An arginine on one helix of the target, a helix-turn-helix transcriptional regulator from Paracoccaceae, lay at the centre of the site bound by the modelled antibody Fv. All structures and binding changes described here were computed from predicted interfaces, and none was measured.

Target sequence: MSQKTSELFASMGARLAITRNEIGLSQAGMAEALGVSHRAYHSYEKGQRGLPVETLVALHDRFQVDLMWILLGNRSARVEHDLKALEEFEVALDTYLAKQGIKLKTEKRGAIAARWYRSFLQGKPIEMDDVHTWIELLTE

Starting design: VH: EVQLVESGAEVKKPGSSVKVSCKASGGSLGNSSITWVRQAPGQGLEWVGGFYFALRRGNYAQKFQGRVTITADESTSTAYMELTSLTSEDTAVYYCARDDFDTDIPLQPWGQGTLVTVSS VL: DIQLTQSPSSLSASVGDRVTITCQASQDTDKSLNWYQQKPGKAPNLLIYDTDKLHTGVPSRFRGSGSGTDFTFTISSLQPEDIATYYCQQDFRDRLTFGQGTRLEIK

Backbone model:
């Protein structure tokens, strides 16, 4: 087993253990819930081998676990951080629109927010100056 | 090193019950199971069931559901398998084995086996 | 439940021969397949776990391989003390199952 593969399985095992603790189950309880033996489950958490696809599907189906977290370490929600960023964006946008006397149709305002949020999730949040440019293009 | 010692041979009549014990020494049972595997004369190995200490309950092969109960006393490190409504087809050696989930090693060690003979 | 089918059911071989036993599972077991040796009158003894890992003290002439549903157990050079019945066993599911066994004899 290559060093790269071993590191992947170890990372997945660690995230699996974190997820199990967040759910509040013992290793034995999680094994039963996933339909694998207690021994097989132990192997996955220790990173001795990768989770089978069937077991990953069971994890998602049973507990609504984000599989990107298990596989890649990507959490889809830093809920509090993302909510704060979204709140700051909405305030900044509303302040700009009020200051400029601009009224946007509801659907266009939604499109701007969705575009900003998409960029924010990609780690490249759009500057307010660029958002202002979008607004100008949409009102022409 | 964990060792498993089983209770002695038993001769039973059809329709009766048998209770076999398995005493573990030399280790903790907390994250493990004690499992029972039987072998009729000249036949292969057949899993009967096990007791899971972390869950404090038994799990049984479908064939034995309703006739077998596996329990344990953690204070004495002893597991018990009770099989009811015996027939001659239940004549077998009954092995206990330990499955320690904290190690990579499955079903090791095994007890010496308990011969249960069912005859009229 | 996962059914395990061993082939052959019995075989005779000479000392020094290479012996091969196969185990086929009815469902994917990943690598959760173990091999046990049972000598007459004795409890089974673990040889190989997780497909290909030798248990402590097991001679290197014993080898396992495979994955998923198809597994192979090999003795590279048969020794007289290897007369036994060999079982594959899966622990991918909590309802453990064994193969029917392969009885190995010396010619």
């Amino acid at each position: 087993m290559s060093q790269k593969t071993s590191e992947l399985f170890a990372s997945m095992g660690a995230r699996l253990a974190i997820t199990r603790n967040e759910i509040g189950l013992s290793q034995a309880g999680m094994a039963e819930a996933l339909g694998v033996s207690h021994r097989a489950y132990h192997s996955y958490e220790k990173g001795q081998r990768g989770l089978p696809v069937e077991t990953l599907v069971a994890l998602h189906d049973r507990f609504q676990v984000d599989l990107m977290w298990i596989l890649l370490g990507n959490r889809s929600a830093r809920v509090e951080h993302d909510l704060k960023a979204l709140e700051e964006f909405e305030v900044a946008l509303d302040t700009y629109l009020a200051k400029q006397g601009i009224k946007l149709k509801t659907e266009k305002r939604g499109a701007i927010a969705a575009r900003w949020y998409r960029s924010f999730l990609q780690g490249k949040p759009i500057e307010m100056d660029d958002v202002h440019t979008w607004i100008e293009l949409l009102t022409e | 090193e964990v060792q498993l010692v089983e209770s002695g041979a038993e001769v039973k009549k059809p329709g009766s019950s048998v209770k076999v014990s398995c005493k573990a020494s030399g280790g903790s049972l907390g994250n493990s199971s004690i499992t029972w595997v039987r072998q009729a004369p000249g036949q292969g190995l057949e899993w009967v069931g096990g007791f899971y200490f972390a869950l404090r309950r038994g799990n049984y092969a479908q064939k034995f559901q309703g006739r077998v109960t596996i329990t344990a006393d953690e204070s004495t490190s002893t597991a018990y398998m009770e099989l009811t409504s015996l027939t001659s087809e239940d004549t077998a050696v009954y092995y206990c084995a330990r499955d320690d989930f904290d190690t990579d090693i499955p079903l090791q060690p095994w007890g010496q086996g308990t011969l249960v003979t069912v005859s009229s | 439940d996962i059914q395990l089918t061993q082939s052959p059911s019995s075989l005779s071989a000479s000392v020094g021969d290479r012996v091969t036993i196969t185990c086929q599972a009815s469902q994917d077991t990943d690598k959760s397949l173990n091999w046990y040796q049972q000598k007459p009158g004795k409890a089974p003894n673990l040889l190989i776990y997780d497909t290909d890992k030798l248990h402590t003290g097991v001679p290197s002439r014993f080898r396992g391989s495979g994955s998923g549903t198809d597994f192979t157990f090999t003795i590279s050079s048969l020794q007289p003390e290897d007369i036994a019945t060999y079982y594959c066993q899966q622990d991918f599911r909590d309802r453990l199952t064994f193969g029917q066994g392969t009885r190995l004899e010396i010619k």

Numbering runs sequentially along each chain. Binder residues are marked VH or VL, and unmarked residues, such as that arginine, R39, belong to the target. Each trial modified the baseline, the best design up to that point.

## Trial 1

VL K31D and VL S32N altered CDR-L1, where the lysine grazed R49 and the serine hydrogen-bonded to it. With both substitutions, predicted binding came out weaker than for the baseline. The variant could not be placed reliably, so its contacts offered no explanation.

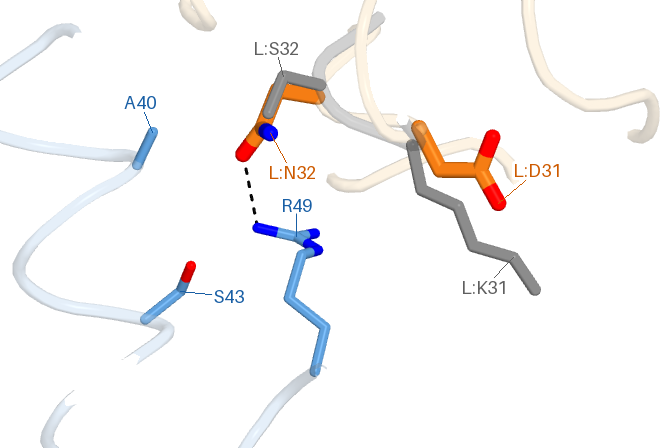
VL K31D and VL S32N near A40, S43 and R49, with old side chains in gray, new ones in orange and target residues in blue. Here and below, any dashes link polar atoms that lie close in one sampled model; a bond that most other predictions lack is treated as absent in the text.

## Trial 2

VH I105A shortened a CDR-H3 residue whose backbone hydrogen-bonded to R39. Grafting it onto the baseline improved the predicted grip, and it was carried forward. The alanine only brushed R39, but the VH D102 backbone gained a hydrogen bond to K46. A smaller side chain may have let the loop settle more favorably.

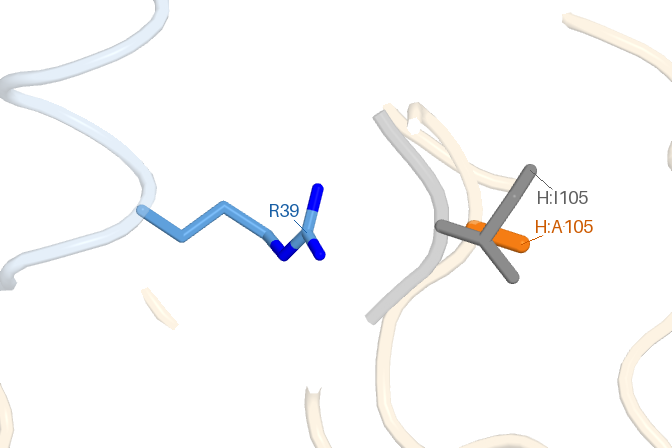
VH I105A beside R39.

## Trial 3

VH Y52F changed a CDR-H2 tyrosine in marginal contact with H38, and VH F101L replaced the CDR-H3 ring lying against H38, R39 and H42. By the model's reckoning, the variant bound about as well as the baseline, which was retained. VH F52 packed on H38, while VH L101 kept the ring's partners and added a backbone hydrogen bond to H42. The VH D102 bond to K46 was lost. Leucine apparently supplied enough nonpolar surface.

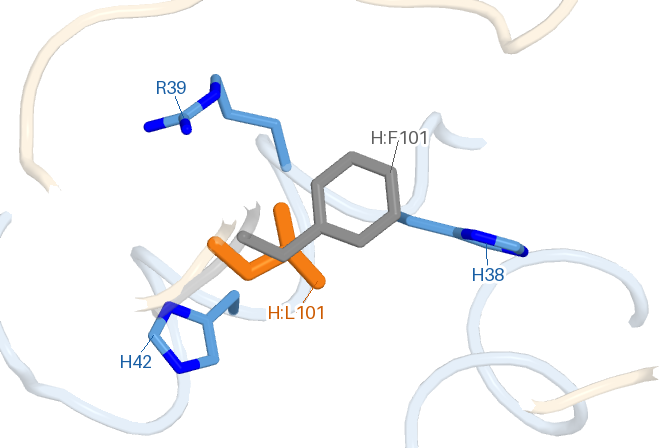
VH F101L against H38, R39 and H42.

## Trial 4

VH F101R replaced the same ring, and VL F92K replaced a CDR-L3 phenylalanine that packed on V36 and P52 and paired backbones with S37. Swapping them in gave a far weaker predicted binder, with no dependable pose. Putting charges at both packing positions, one beside the positive R39, was plausibly costly, although their effects were not separated.

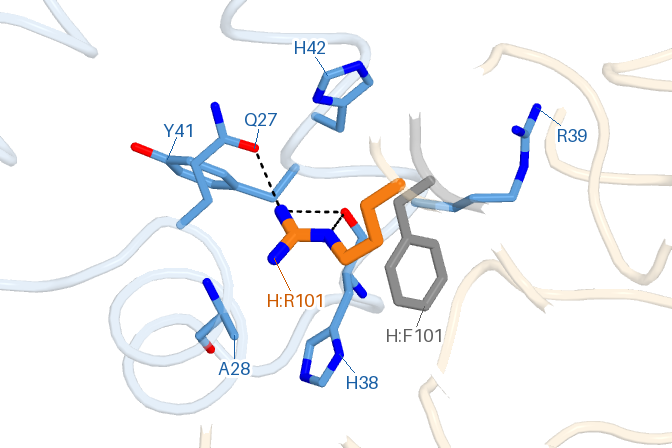
VH F101R near H38, R39, Y41 and H42.

## Trial 5

VH L55A and VH R57G trimmed CDR-H2 residues that respectively packed on A28 and formed a salt bridge with E32. VL D91N altered a CDR-L3 residue whose backbone bonded to S37. With these substitutions, computed binding came out weaker. VL N91 kept its bond, but VH A55 scarcely reached A28, VH G57 had no stable contact, and VL D94 lost its hydrogen bond to the H38 backbone. Losing the E32 salt bridge, or the negative charge near R39, may have contributed.

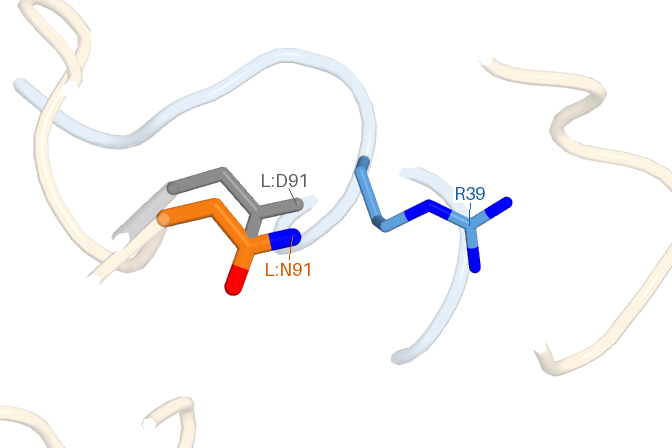
VL D91N beside R39.

## Trial 6

VH F101Y added a hydroxyl to the ring facing H38, R39 and H42. This left the predicted grip essentially unchanged, and the baseline stood. The tyrosine preserved the packing and bonded to H42 through its backbone, while VH D104 lost its backbone bond to R39. The hydroxyl evidently added little.

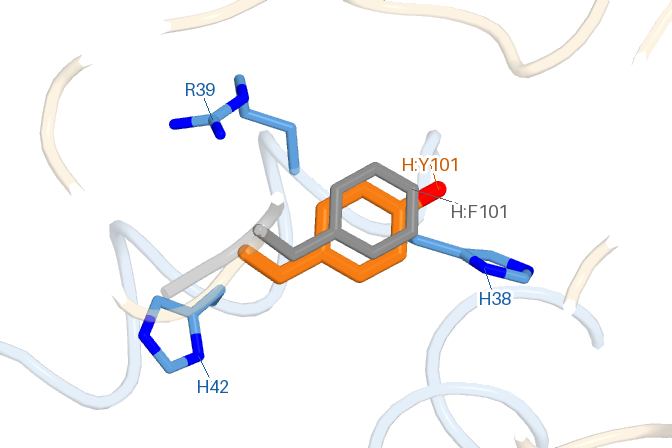
VH F101Y against H38, R39 and H42.

## Trial 7

VL D91L and VL D94A replaced CDR-L3 aspartates, the first bonded through its backbone to S37, the second resting on S37 and bonded to the H38 backbone. By the model's reckoning, the variant was a far weaker binder. Its pose was unresolved, but nonpolar side chains may have suited this polar stretch poorly.

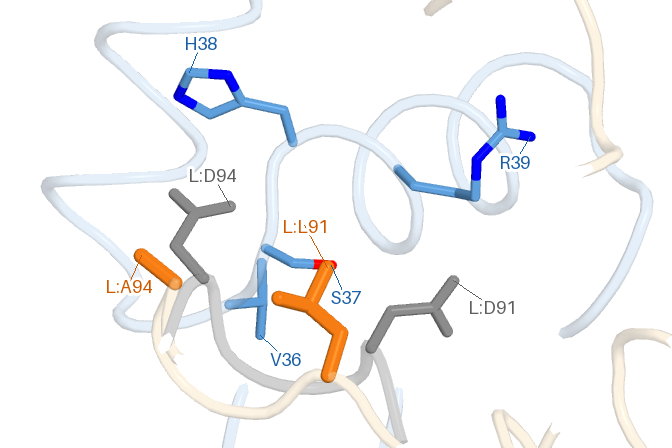
VL D91L and VL D94A, superposed on the earlier design's pose, near V36, S37, H38 and R39.

## Trial 8

VH L55S replaced the leucine packed on A28, and VL S32N again replaced the serine bonded to R49. Swapping them in produced a stronger predicted binder, which became the baseline. VH S55 lightly touched A28 and H38, and VL N32 maintained the R49 bond. VL D91 now packed on R39, and VL D94 gained a hydrogen bond to H38. Closer seating of CDR-L3 may explain the gain, though neither substitution was tested alone.

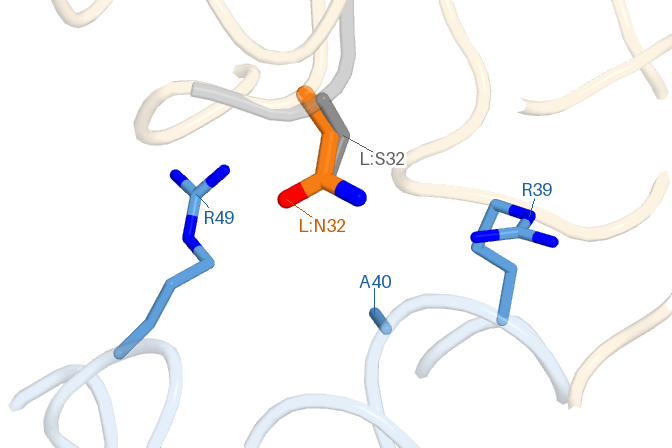
VL S32N near R39, A40 and R49.

## Trial 9

VL D50S removed a CDR-L2 carboxylate salt-bridged to R49, and VL F92R replaced the ring on V36 and P52. With this pair, predicted binding fell below the baseline. VL S50 made only a hydrogen bond to R49. VL R92 kept the S37 backbone pairing, hydrogen-bonded to Y44 and T55, and formed a salt bridge with E54. These additions apparently did not repay the lost packing, R49 salt bridge and VH D104 backbone bond to R39.

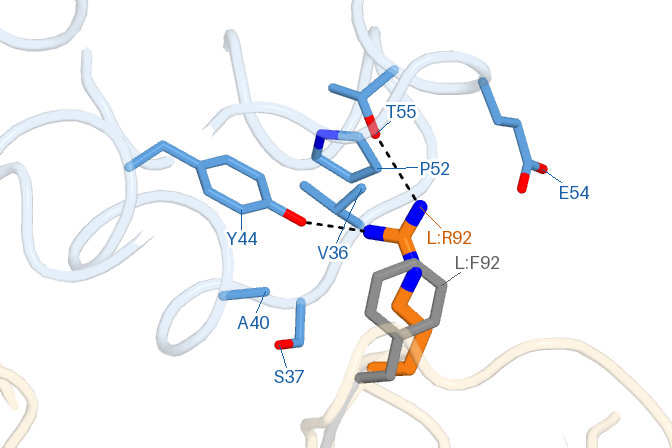
VL F92R among V36, S37, Y44, P52, E54 and T55.

## Trial 10

VL R93A removed a CDR-L3 arginine bonded to the G35 backbone, and VL D94T replaced the aspartate engaging S37 and H38. Grafting them on loosened the predicted grip. VL A93 paired backbones with S37, and VL T94 bonded to the V36 backbone. However, VH D102 and VH D104 lost their bonds to K46, and VL D91 stopped packing on R39, suggesting a shift across the interface.

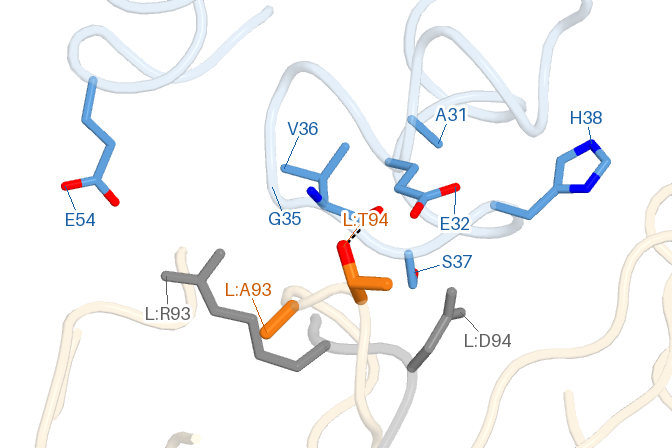
VL R93A and VL D94T near G35, V36, S37, H38 and E54.

## Trial 11

VH N31L changed a CDR-H1 residue that skimmed Q27 and H42. In CDR-H3, VH D99L removed a salt bridge to R39, and VH D100N altered a residue bonded to R39 through its backbone. By the model's reckoning, the variant bound far more weakly. VH L31 made no lasting contact, VH L99 merely packed on R39, and VH N100 hardly touched it. The VH T103 bond to R39 and the VH D104 salt bridge to K46 also disappeared. VL D50 and VL D91 formed salt bridges with R39, but these seemingly could not replace the acidic CDR-H3 cradle.

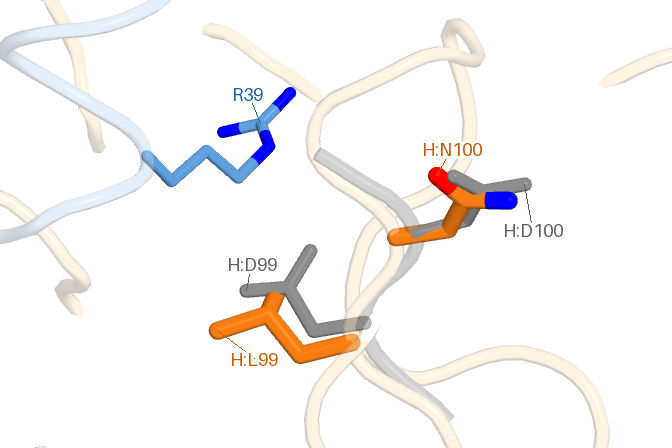
VH D99L and VH D100N around R39.

## Trial 12

VH A105Q enlarged the alanine grazing R39, VL N32Q lengthened the asparagine bonded to R49, and VL R93N replaced the arginine bonded to the G35 backbone. Swapping them in left a far weaker predicted binder. VH Q105 still only grazed R39, VL Q32 packed on A40 and R49 without the hydrogen bond, and VL N93 just reached S37. VH D104 lost its bonds to R39, K46 and Q48, possibly because added bulk displaced CDR-H3.

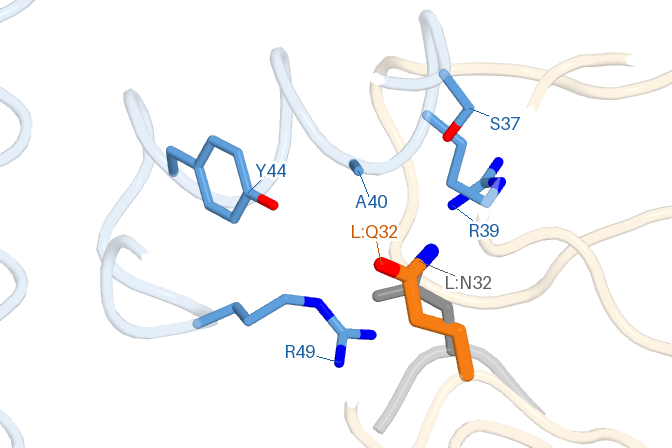
VL N32Q near R39, A40, Y44 and R49.

## Trial 13

VL F92Y added a hydroxyl to the ring packed on V36 and P52. With it, computed binding came out about equal to the baseline, which was kept. The tyrosine retained the packing and S37 backbone pairing and hydrogen-bonded to E54. That bond may only have offset the cost of removing water from both partners.

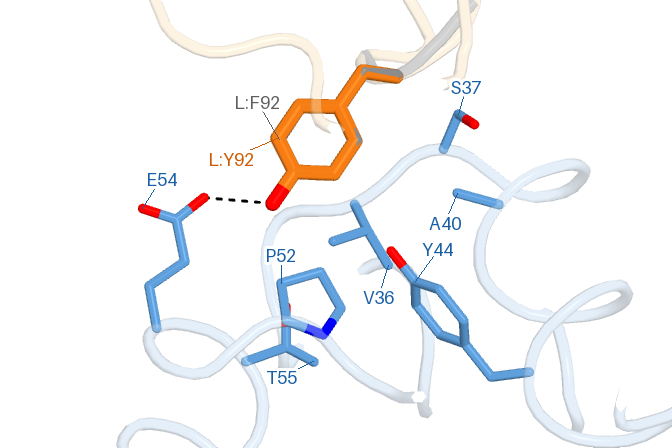
VL F92Y near V36, S37, P52 and E54.

## Trial 14

VH A105I and VL N32S restored the starting residues at positions that brushed R39 and bonded to R49, respectively, while VL F92Y again modified the ring on V36 and P52. Together they greatly loosened the predicted grip. VH I105 regained its backbone bond to R39, VL S32 held R49, and VL Y92 reached E54, but VH P106 stopped packing on R39 and VL D94 on S37. Since the tyrosine alone had been neutral, the reversions were the likelier cause.

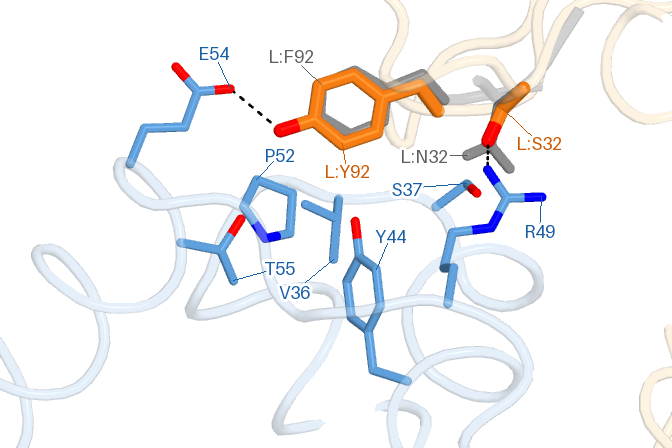
VL F92Y and VL N32S near V36, S37, R49, P52 and E54.

## Trial 15

VL K31G removed a CDR-L1 side chain that now packed on R49, at a position also bonded to R49 through the backbone. By the model's reckoning, the variant was a weaker binder. The glycine kept neither contact. VH D104 lost its bonds to R39 and K46, while VH D102 traded its backbone bond to K46 for a salt bridge. The lysine's aliphatic stem probably supported R49, and glycine may also have made the loop too flexible.

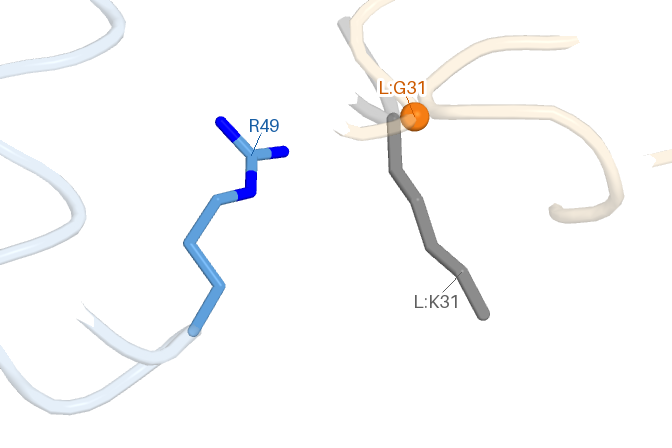
VL K31G beside R49.

## Trial 16

VH S55D replaced the serine lightly touching A28 and H38. VH Q108D in CDR-H3 and VL R95P in CDR-L3 changed residues without persistent target contacts. Swapping them in gave a stronger predicted binder, and all were carried forward. VH D55 hydrogen-bonded to S26, while the other two remained out of contact. VH Y52 gained packing on A28 and VL N32 on A40, although CDR-H3 lost some contacts with R39 and K46. The new bond, a stiffer CDR-L3 or greater negative charge facing a basic site could each have helped.

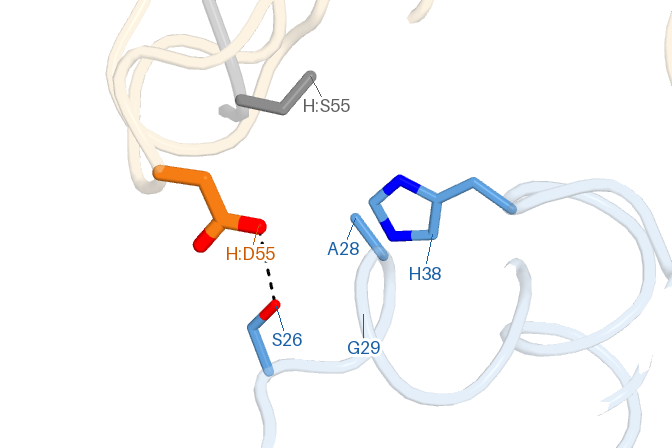
VH S55D near S26, A28, G29 and H38.

## Trial 17

VH D100Y replaced an aspartate whose backbone bonded to R39, and VL D91Y replaced one that packed on R39 and bonded to S37. With both, predicted binding came out far weaker. VH Y100 only skimmed R39. VL Y91 kept its contacts and packed on A40, which VL N32 no longer did. Exchanging carboxylates for bulky rings probably crowded R39 and reduced charge complementarity.

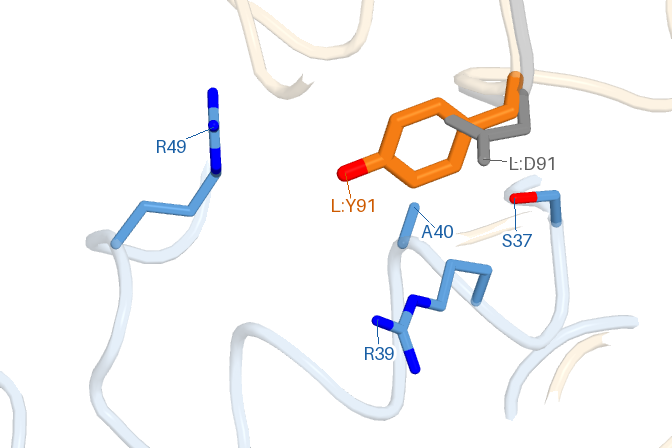
VL D91Y near S37, R39, A40 and R49.

## Final design

The best design came from trial 16 and carried VH L55D, VH I105A, VH Q108D, VL S32N and VL R95P. It was predicted to bind far better than the starting design, with moderate confidence in the modelled interface.

Final sequence: VH: EVQLVESGAEVKKPGSSVKVSCKASGGSLGNSSITWVRQAPGQGLEWVGGFYFADRRGNYAQKFQGRVTITADESTSTAYMELTSLTSEDTAVYYCARDDFDTDAPLDPWGQGTLVTVSS VL: DIQLTQSPSSLSASVGDRVTITCQASQDTDKNLNWYQQKPGKAPNLLIYDTDKLHTGVPSRFRGSGSGTDFTFTISSLQPEDIATYYCQQDFRDPLTFGQGTRLEIK

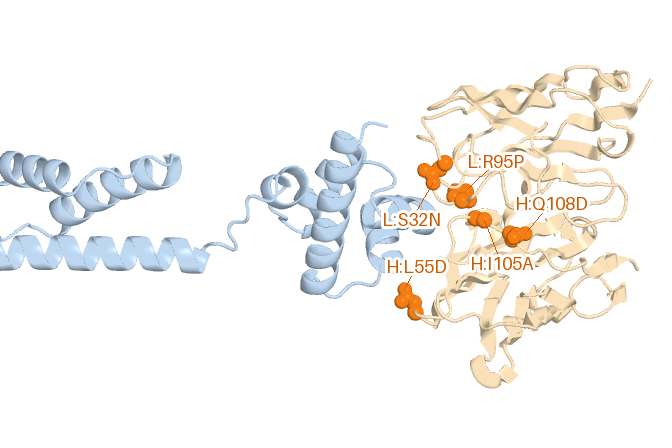
The final complex, with the target in pale blue, the binder in pale orange and side chains differing from the start as orange spheres.

The predictions favored acidic surroundings for the target's basic residues. R39 was held by the VH D99 carboxylate, the backbones of VH D100 and VH T103, and packing from VL D91. VH D104 engaged K46 and Q48, while VL D30 and VL D50 paired with R49, supported by VL K31 and VL N32. At the edges, VH R57 and VL R93 met the acidic E32 and E54, VH D55 bonded to S26, and VL D94 rested on S37.

The model also preferred a small residue at VH 105 and uncharged packing residues at VH 101 (phenylalanine, tyrosine or leucine) and VL 92 (phenylalanine or tyrosine). It disfavored glycine at VL 31 and, on evidence from combined substitutions only, positive charges at those packing positions and nonpolar or bulky replacements for the aspartates around R39.